Researcher: The design is an 87-residue minibinder against a DUF4440 domain-containing protein from Nostocales.

Target: MDNQLYTDQVKTMIAINDPAVVAEVTALYLKYEEALINNNLEVMDSLFWDAPEVVRFGLAENLYGIEEIRNFRASRPNPKIEREISNLKVVAFGKDAATVTLEFCRTIGGVKLFGRQSQTWYRFSDGWKIVSAHVSLLPL

Starting design: SKREKYATWKNDEDFKELGDFMKDQLEDLAKNRGKDFKLDHEDNGKGEYVITVELEGKKKTYYFPKDDEKVAQAVVRLFEDVMKELQ

Predicted structure:
């Protein structure tokens, strides 16, 4: 006599790329991009997670915690950033988490530099924040 | 190469802008790697751009004639070479 195998599991599936979540995070990234190009420190800071756990790896700097990020941005001359982005990709996981990746071309002194940026976003009670960021250049 | 295609200079400000960027990036990279490194750049007033790098106490000075049509490419190559050495 065979045992009847019964599985009555309510499987909770994380929705991938809920259109509303993707649209929301996309708009927030574009707000960040505009702030970056215009060196708007207040807007950039408002989008970063105000916590000691946030991490930003820049082109050459490793910044652990919001205070290191703030200090780094404050210590840098107001640089003019001339860049264009392409292949912007937002991937949402449920309602509260997303990744943002993109490629960029930055012009400095007539030289085009190509790179990539990756960010992790999380939705807190007071809104979406960047919880991790990484920027790198492709070889020259 | 693609770097040659994208490395065009119109005036002395292009050199200064790239030099300042190189200084910031390479000194930050060296600091992150625990290396003693410094980069300085200047226009020597004699028709040359000058870049001086010092790594672990050893100094090298590079001269880039302004009338060399490939001057920007040469500076970009130095940037790439130093990045490789610092990694």
């Amino acid at each position: 006599m065979d045992n009847q195998l019964y599985t009555d599991q309510v499987k909770t599936m994380i929705a991938i790329n809920d259109p509303a979540v993707v649209a929301e995070v996309t708009a927030l990234y574009l707000k960040y991009e505009e702030a970056l190009i215009n060196n708007n420190l207040e807007v950039m800071d408002s989008l970063f997670w105000d916590a000691p756990e946030v991490v930003r790896f820049g082109l050459a700097e490793n910044l652990y915690g919001i205070e290191e990020i703030r200090n780094f941005r404050a210590s840098r001359p107001n640089p003019k950033i001339e860049r264009e982005i392409s292949n912007l990709k937002v991937v949402a996981f449920g309602k509260d988490a997303a990744t943002v990746t993109l490629e960029f071309c930055r012009t400095i002194g007539g030289v085009k530099l190509f790179g990539r940026q990756s960010q992790t976003w999380y939705r807190f009670s007071d809104g979406w924040k960047i919880v991790s960021a990484h920027v790198s250049l492709l070889p020259l | 190469s693609k770097r040659e295609k994208y490395a065009t200079w119109k005036n002395d400000e292009d050199f200064k802008e790239l030099g300042d960027f190189m200084k910031d990036q390479l000194e930050d990279l060296a600091k992150n790697r625990g290396k003693d490194f410094k980069l300085d750049h200047e226009d020597n007033g004699k028709g040359e751009y000058v870049i001086t790098v010092e790594l672990e106490g050893k100094k090298k000075t590079y001269y880039f004639p302004k009338d060399d049509e490939k001057v920007a490419q040469a500076v970009v190559r130095l940037f790439e070479d130093v990045m490789k050495e610092l990694q």

How does it sit?

Modeller: Its second helix lies across the target, with Phe21 against the target's Leu59, Ile108 and Leu113. Its first and third helices meet Leu140, at the end of the target chain. These structures and the binding effects that follow may be plausible, but all are computed, not measured.

Researcher: Take each candidate against the parent, the best design so far. Binder Thr8 shares a backbone hydrogen bond with target Gly110. Would Thr8 to Glu mature affinity?

Modeller: No, predicted affinity stays flat, and the parent stands. Glu8 makes no lasting contact, which suggests this loop's bond is dispensable.

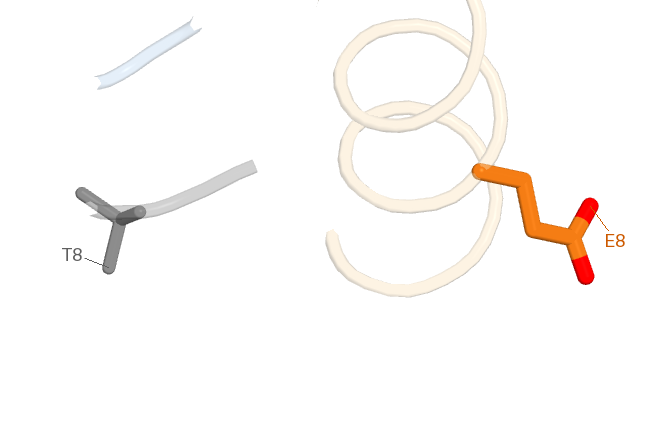
Thr8 to Glu, with the old binder overlaid on the new pose, the old side chain gray and the new orange; target residues, otherwise blue, are too distant to appear. Here and below, any dashes link polar atoms that lie close in one sampled model; the text goes by what most predictions agree on, which may be fewer bonds.

Researcher: Binder Glu80 rests against target Leu140. Is binding stronger or weaker with Glu80 to Gln?

Modeller: Neither; it is predicted to be about equal, so the parent stays. Gln80 touches target Pro139 and Leu140 and hydrogen-bonds to the backbones of Leu138 and Leu140. Binder Phe79 and Met83 lose Leu140, however, perhaps cancelling the gain.

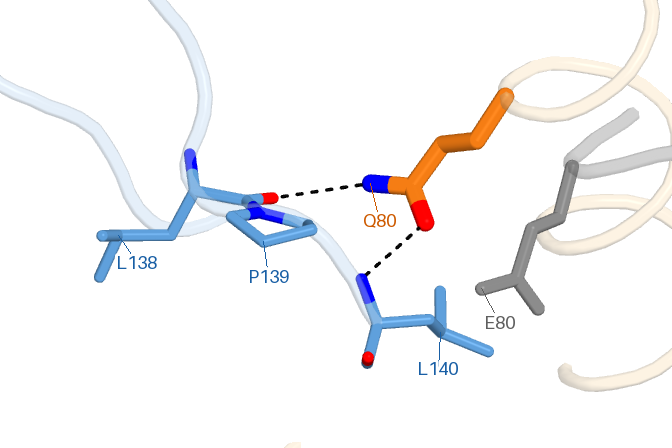
Glu80 to Gln, beside target Leu138, Pro139 and Leu140.

Researcher: Binder Asp28 touches target Ala60 and forms a salt bridge with Arg76, but lies near Glu61. Does the Asp28 to Thr candidate bind more tightly or more loosely?

Modeller: More tightly, as modelled, and it becomes the parent. Thr28 fits against target Ala60 and Glu61, and binder Asn32 gains a hydrogen bond to the Ala60 backbone. Relief from Glu61's like charge probably outweighs the lost salt bridge.

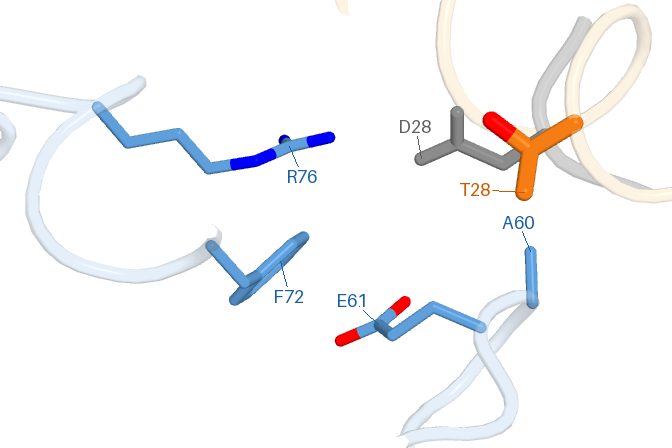
Asp28 to Thr, with target Ala60, Glu61, Phe72 and Arg76.

Researcher: Binder Glu80 still lies against target Leu140. Is binding worse or better with Glu80 to Arg?

Modeller: Better in the prediction, and Arg80 is carried forward. It touches the same leucine, so contacts alone don't explain the gain. Since neutral Gln made little difference, positive charge may help, perhaps by complementing the carboxylate that ends the target chain.

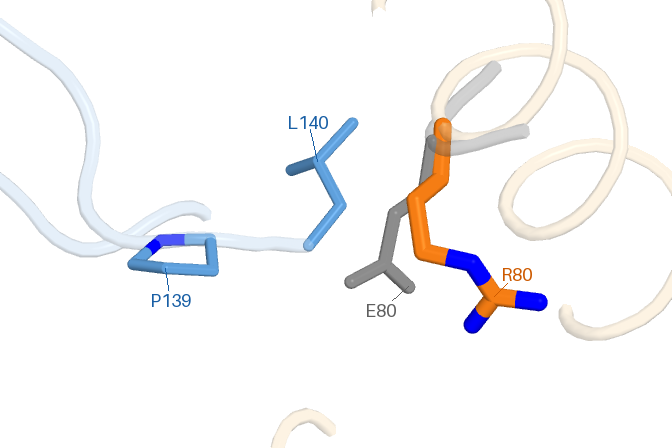
Glu80 to Arg, beside target Pro139 and Leu140.

Researcher: Binder Asp14, early in the second helix, touches target Gly109. Would Asp14 to Thr count as affinity-maturing?

Modeller: No, it erodes predicted affinity, so Asp14 stays. Thr14 still touches Gly109. The cause may lie within the binder, since aspartate often stabilizes the beginning of a helix.

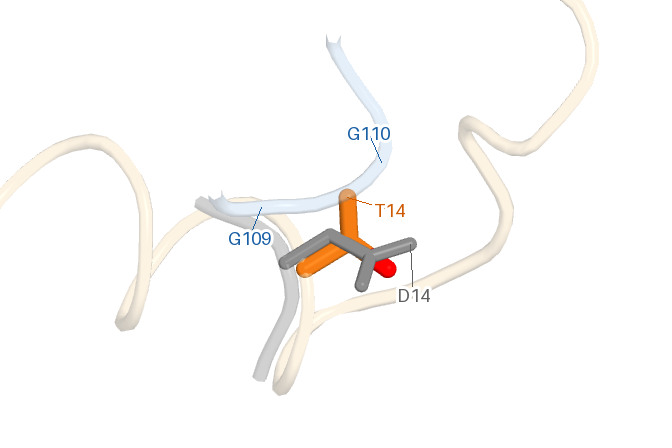
Asp14 to Thr, near target Gly109 and Gly110.

Researcher: Binder Leu29 grazes target Ala60, while binder Met83 leans on target Leu140. With Leu29 to Tyr and Met83 to Ala together, is binding stronger or weaker?

Modeller: Much weaker, by prediction, and neither is kept. Tyr29 still only grazes Ala60, while Ala83 has no stable contact and binder Phe79 loses Leu140 too. Thinner packing around that leucine is a plausible cause, but the two replacements' effects can't be separated.

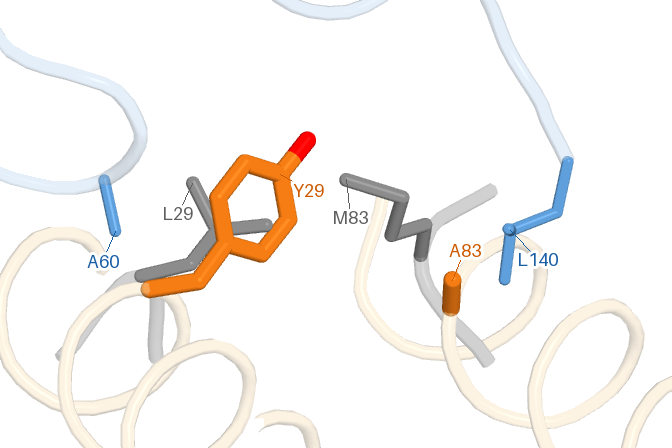
Leu29 to Tyr and Met83 to Ala, with target Ala60 and Leu140.

Researcher: In the parent, binder Arg3 touches target Leu138. Does Arg3 to Lys tighten or loosen binding?

Modeller: Neither; it is expected to bind about as well, and the parent stays. Lys3 has no persistent contact, so the arginine's touch probably contributes little.

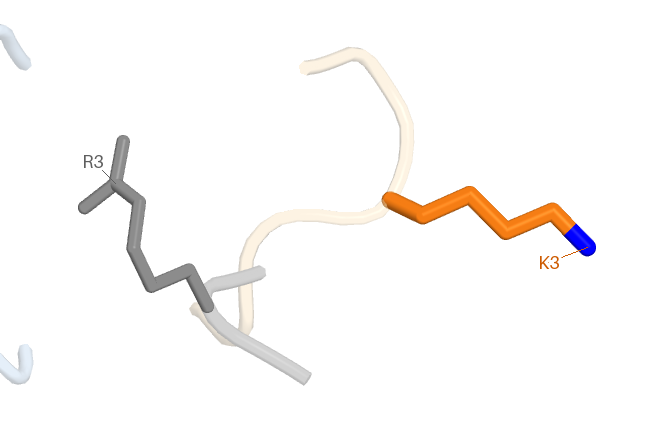
Arg3 to Lys, with the old binder overlaid on the new pose and no target residue near enough to draw.

Researcher: Binder Gln25 sits against target Ala60. Is binding worse or better with Gln25 to Gly?

Modeller: Far worse, as computed, so Gln25 stays. The candidate can't be placed reliably on the target. Glycine removes the side chain and tends to loosen helices, which could unsettle the main binding helix.

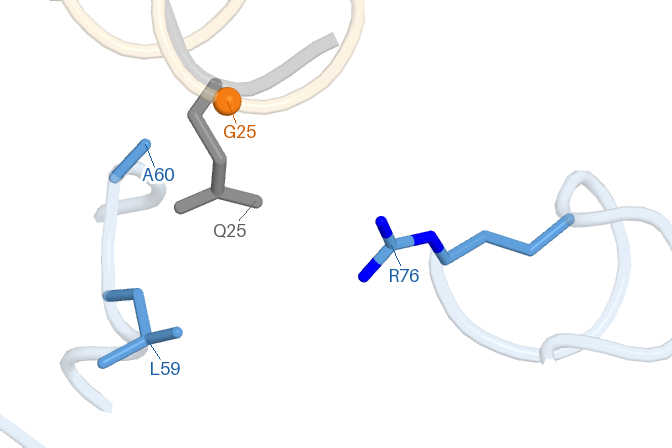
Gln25 to Gly, overlaid on the parent's pose, with target Leu59, Ala60 and Arg76.

Researcher: Binder Glu4 only brushes target Phe114. Would Glu4 to Tyr mature affinity?

Modeller: No, modelled affinity stays level, and the replacement isn't kept. Tyr4 reaches target Phe114, Leu138, Pro139 and Leu140, and hydrogen-bonds to the Pro139 backbone. Why the added contact brings no benefit is unclear.

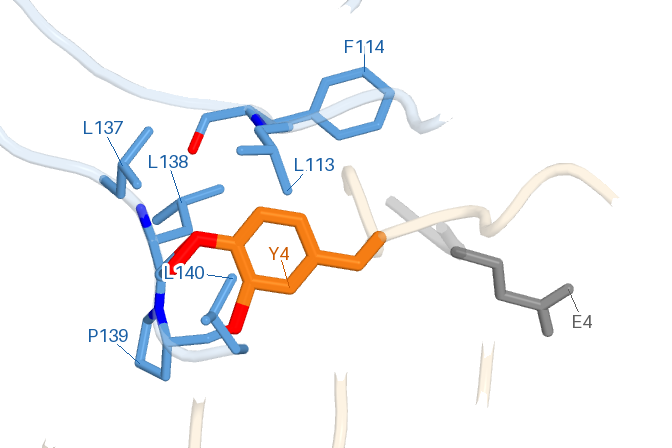
Glu4 to Tyr, with target Phe114, Leu138, Pro139 and Leu140 among the neighbours.

Researcher: Binder Arg80 lies along target Leu140. Which describes binding with Arg80 to Leu, stronger or weaker?

Modeller: Weaker, in the prediction, so Arg80 remains. Leu80 still meets Leu140, again suggesting that charge matters beyond packing. Although some contacts form elsewhere, binder Trp9 and Glu17 lose their hydrogen bonds to the target's Gly109 backbone, and binder Phe79 leaves Leu140.

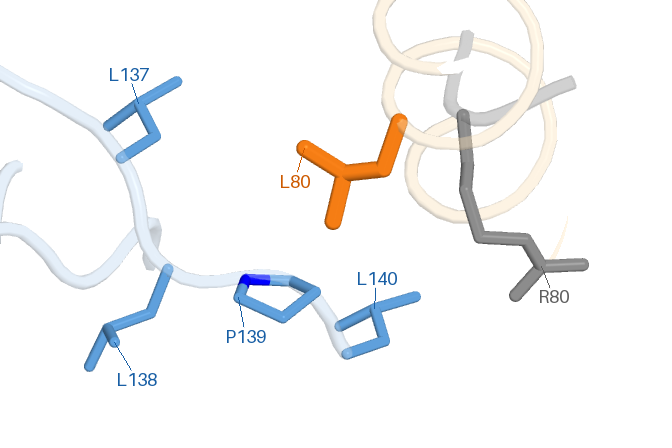
Arg80 to Leu, beside target Leu137 through Leu140.

Researcher: Back at binder Gln25, against target Ala60, does the Gln25 to Glu candidate bind more tightly or more loosely than the parent?

Modeller: More loosely, as modelled, and it is set aside. Glu25 forms a salt bridge with target Arg76, but binder Asp24 loses its own, and the new charge lies near target Glu61. It seems to trade one bridge for another while adding repulsion.

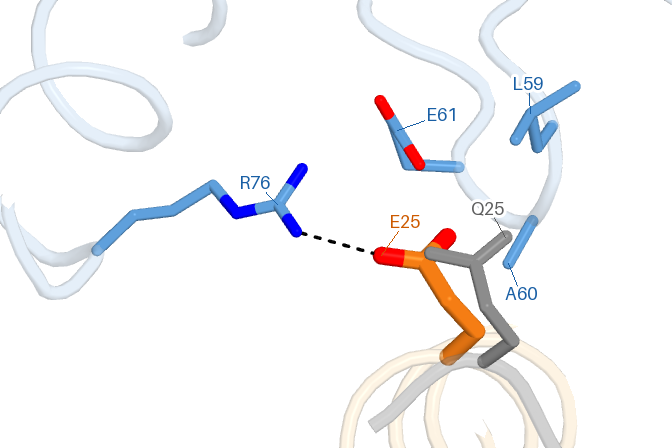
Gln25 to Glu, with target Leu59, Ala60, Glu61 and Arg76.

Researcher: Binder Arg3 touches target Leu138, and binder Leu18 just skims target Ile108, Gly109 and Val111. Is binding worse or better with Arg3 to Ser plus Leu18 to Phe?

Modeller: Predicted binding is better, and this becomes the parent. Phe18 settles against target Ile108 and Val111, and Ser3 hydrogen-bonds to the target's Lys112 backbone. Binder Ser1 and Lys2 now reach target Leu140 and Phe114, respectively. Fuller hydrophobic packing, a better-seated first helix or both could be responsible.

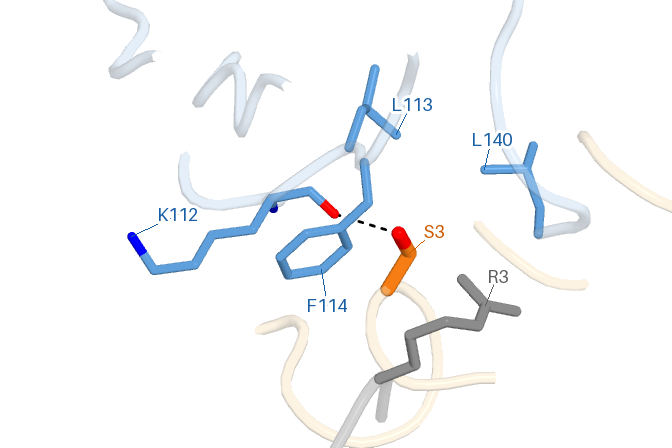
Arg3 to Ser, with the old binder overlaid on the new pose, near target Lys112, Leu113, Phe114 and Leu140.

Researcher: Binder Gln25 now rests on target Leu59. Would Gln25 to Arg be an affinity-maturing replacement?

Modeller: No, computed affinity falls, and Gln25 stays. Arg25 touches Leu59 too, so the contacts offer no explanation. Taken with Gly and Glu, it suggests a preference for an uncharged side chain that suits a helix.

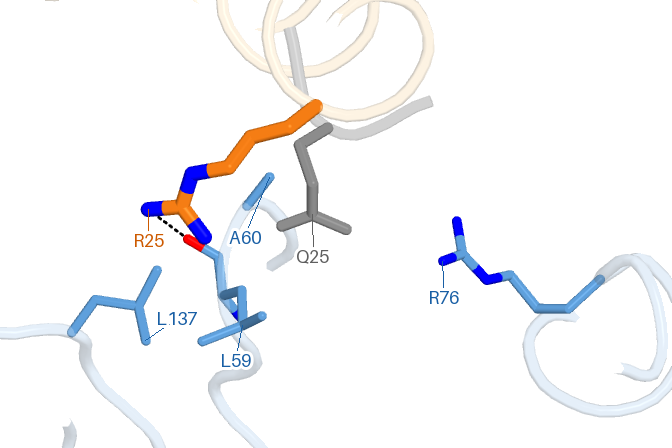
Gln25 to Arg, with target Leu59, Ala60, Arg76 and Leu137.

Researcher: Binder Asp14 still meets target Gly109. Is binding stronger or weaker with Asp14 to Val?

Modeller: Much weaker, by prediction, so the parent holds. Val14 keeps that contact, but the binder's first three residues lose theirs. Thr and Val are both uncharged and branched near the backbone, and Val also lacks a hydrogen-bonding side chain, so it may support the helix's beginning even less well.

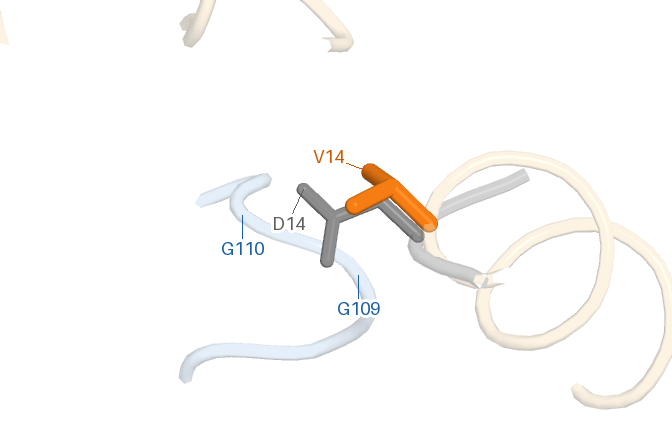
Asp14 to Val, near target Gly109 and Gly110.

Researcher: Binder Phe18 covers target Ile108 and Val111. Does Phe18 to Asp make binding tighter or looser?

Modeller: Far looser, as modelled, and it is dropped. Asp18 touches Ile108 and hydrogen-bonds to the target's Gly109 backbone, but the binder shifts. Its Thr8 and Trp9 gain contacts while its first three residues let go. A charge probably suits this hydrophobic patch poorly.

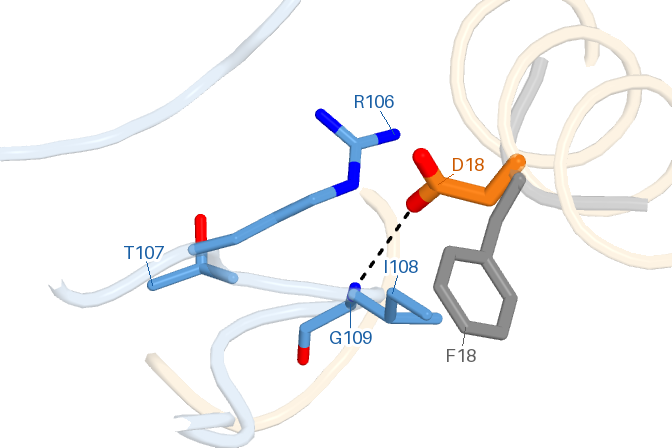
Phe18 to Asp, with the old binder overlaid on the new pose, beside target Arg106 through Gly109.

Researcher: From the same contacts with target Ile108 and Val111, is binding worse or better with binder Phe18 to Arg?

Modeller: Far worse in the prediction, so Phe18 stays. No dependable bound arrangement emerges. With both charges faring badly, the position appears to need a nonpolar side chain.

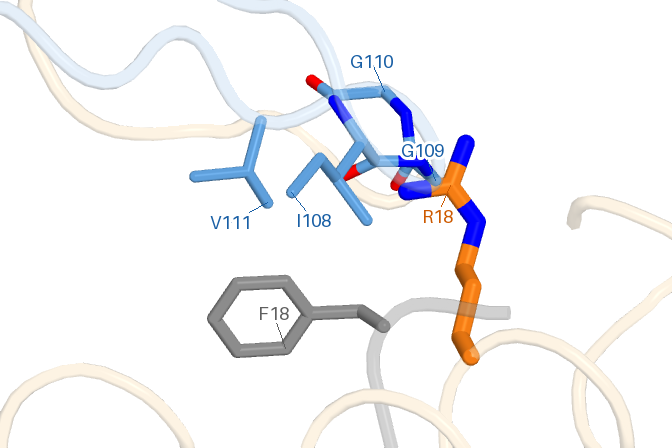
Phe18 to Arg, overlaid on the parent's pose, beside target Ile108 through Val111.

Researcher: Which design comes out best overall?

Modeller: The one carrying Arg3 to Ser, Leu18 to Phe, Asp28 to Thr and Glu80 to Arg. It is predicted to bind far better than the start, with a confidently modelled interface.

Its sequence: SKSEKYATWKNDEDFKEFGDFMKDQLETLAKNRGKDFKLDHEDNGKGEYVITVELEGKKKTYYFPKDDEKVAQAVVRLFRDVMKELQ

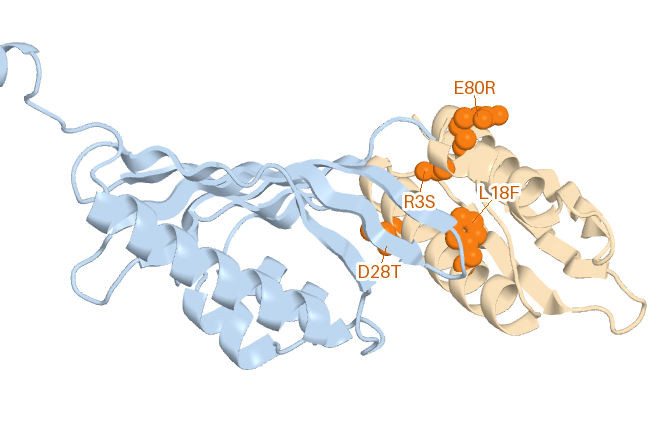
The whole final complex, with the target pale blue, the binder pale orange and side chains that differ from the start as orange spheres.

Researcher: What does this target want from a binder?

Modeller: The predictions favor a hydrophobic centre, with binder Phe18 and Phe21 covering target Leu59, Ile108, Val111 and Leu113. Around it, binder Trp9, Glu17, Asn32 and Ser3 hydrogen-bond to the target backbone, and binder Asp24 pairs with target Arg76. Ser3 and Phe18 arrive together, so the credit for their gain can't be divided.

Elsewhere on the binder, they favor aspartate at 14, neutral glutamine at 25, uncharged threonine at 28 beside target Glu61, and positive arginine at 80, which joins Phe79 against target Leu140. They disfavor charge at 18, glycine or charge at 25, Thr or Val at 14, Leu at 80, and Tyr29 combined with Ala83. Extra contacts alone don't ensure better predicted binding, and an acid near target Glu61 is best avoided even when it can form a salt bridge with Arg76.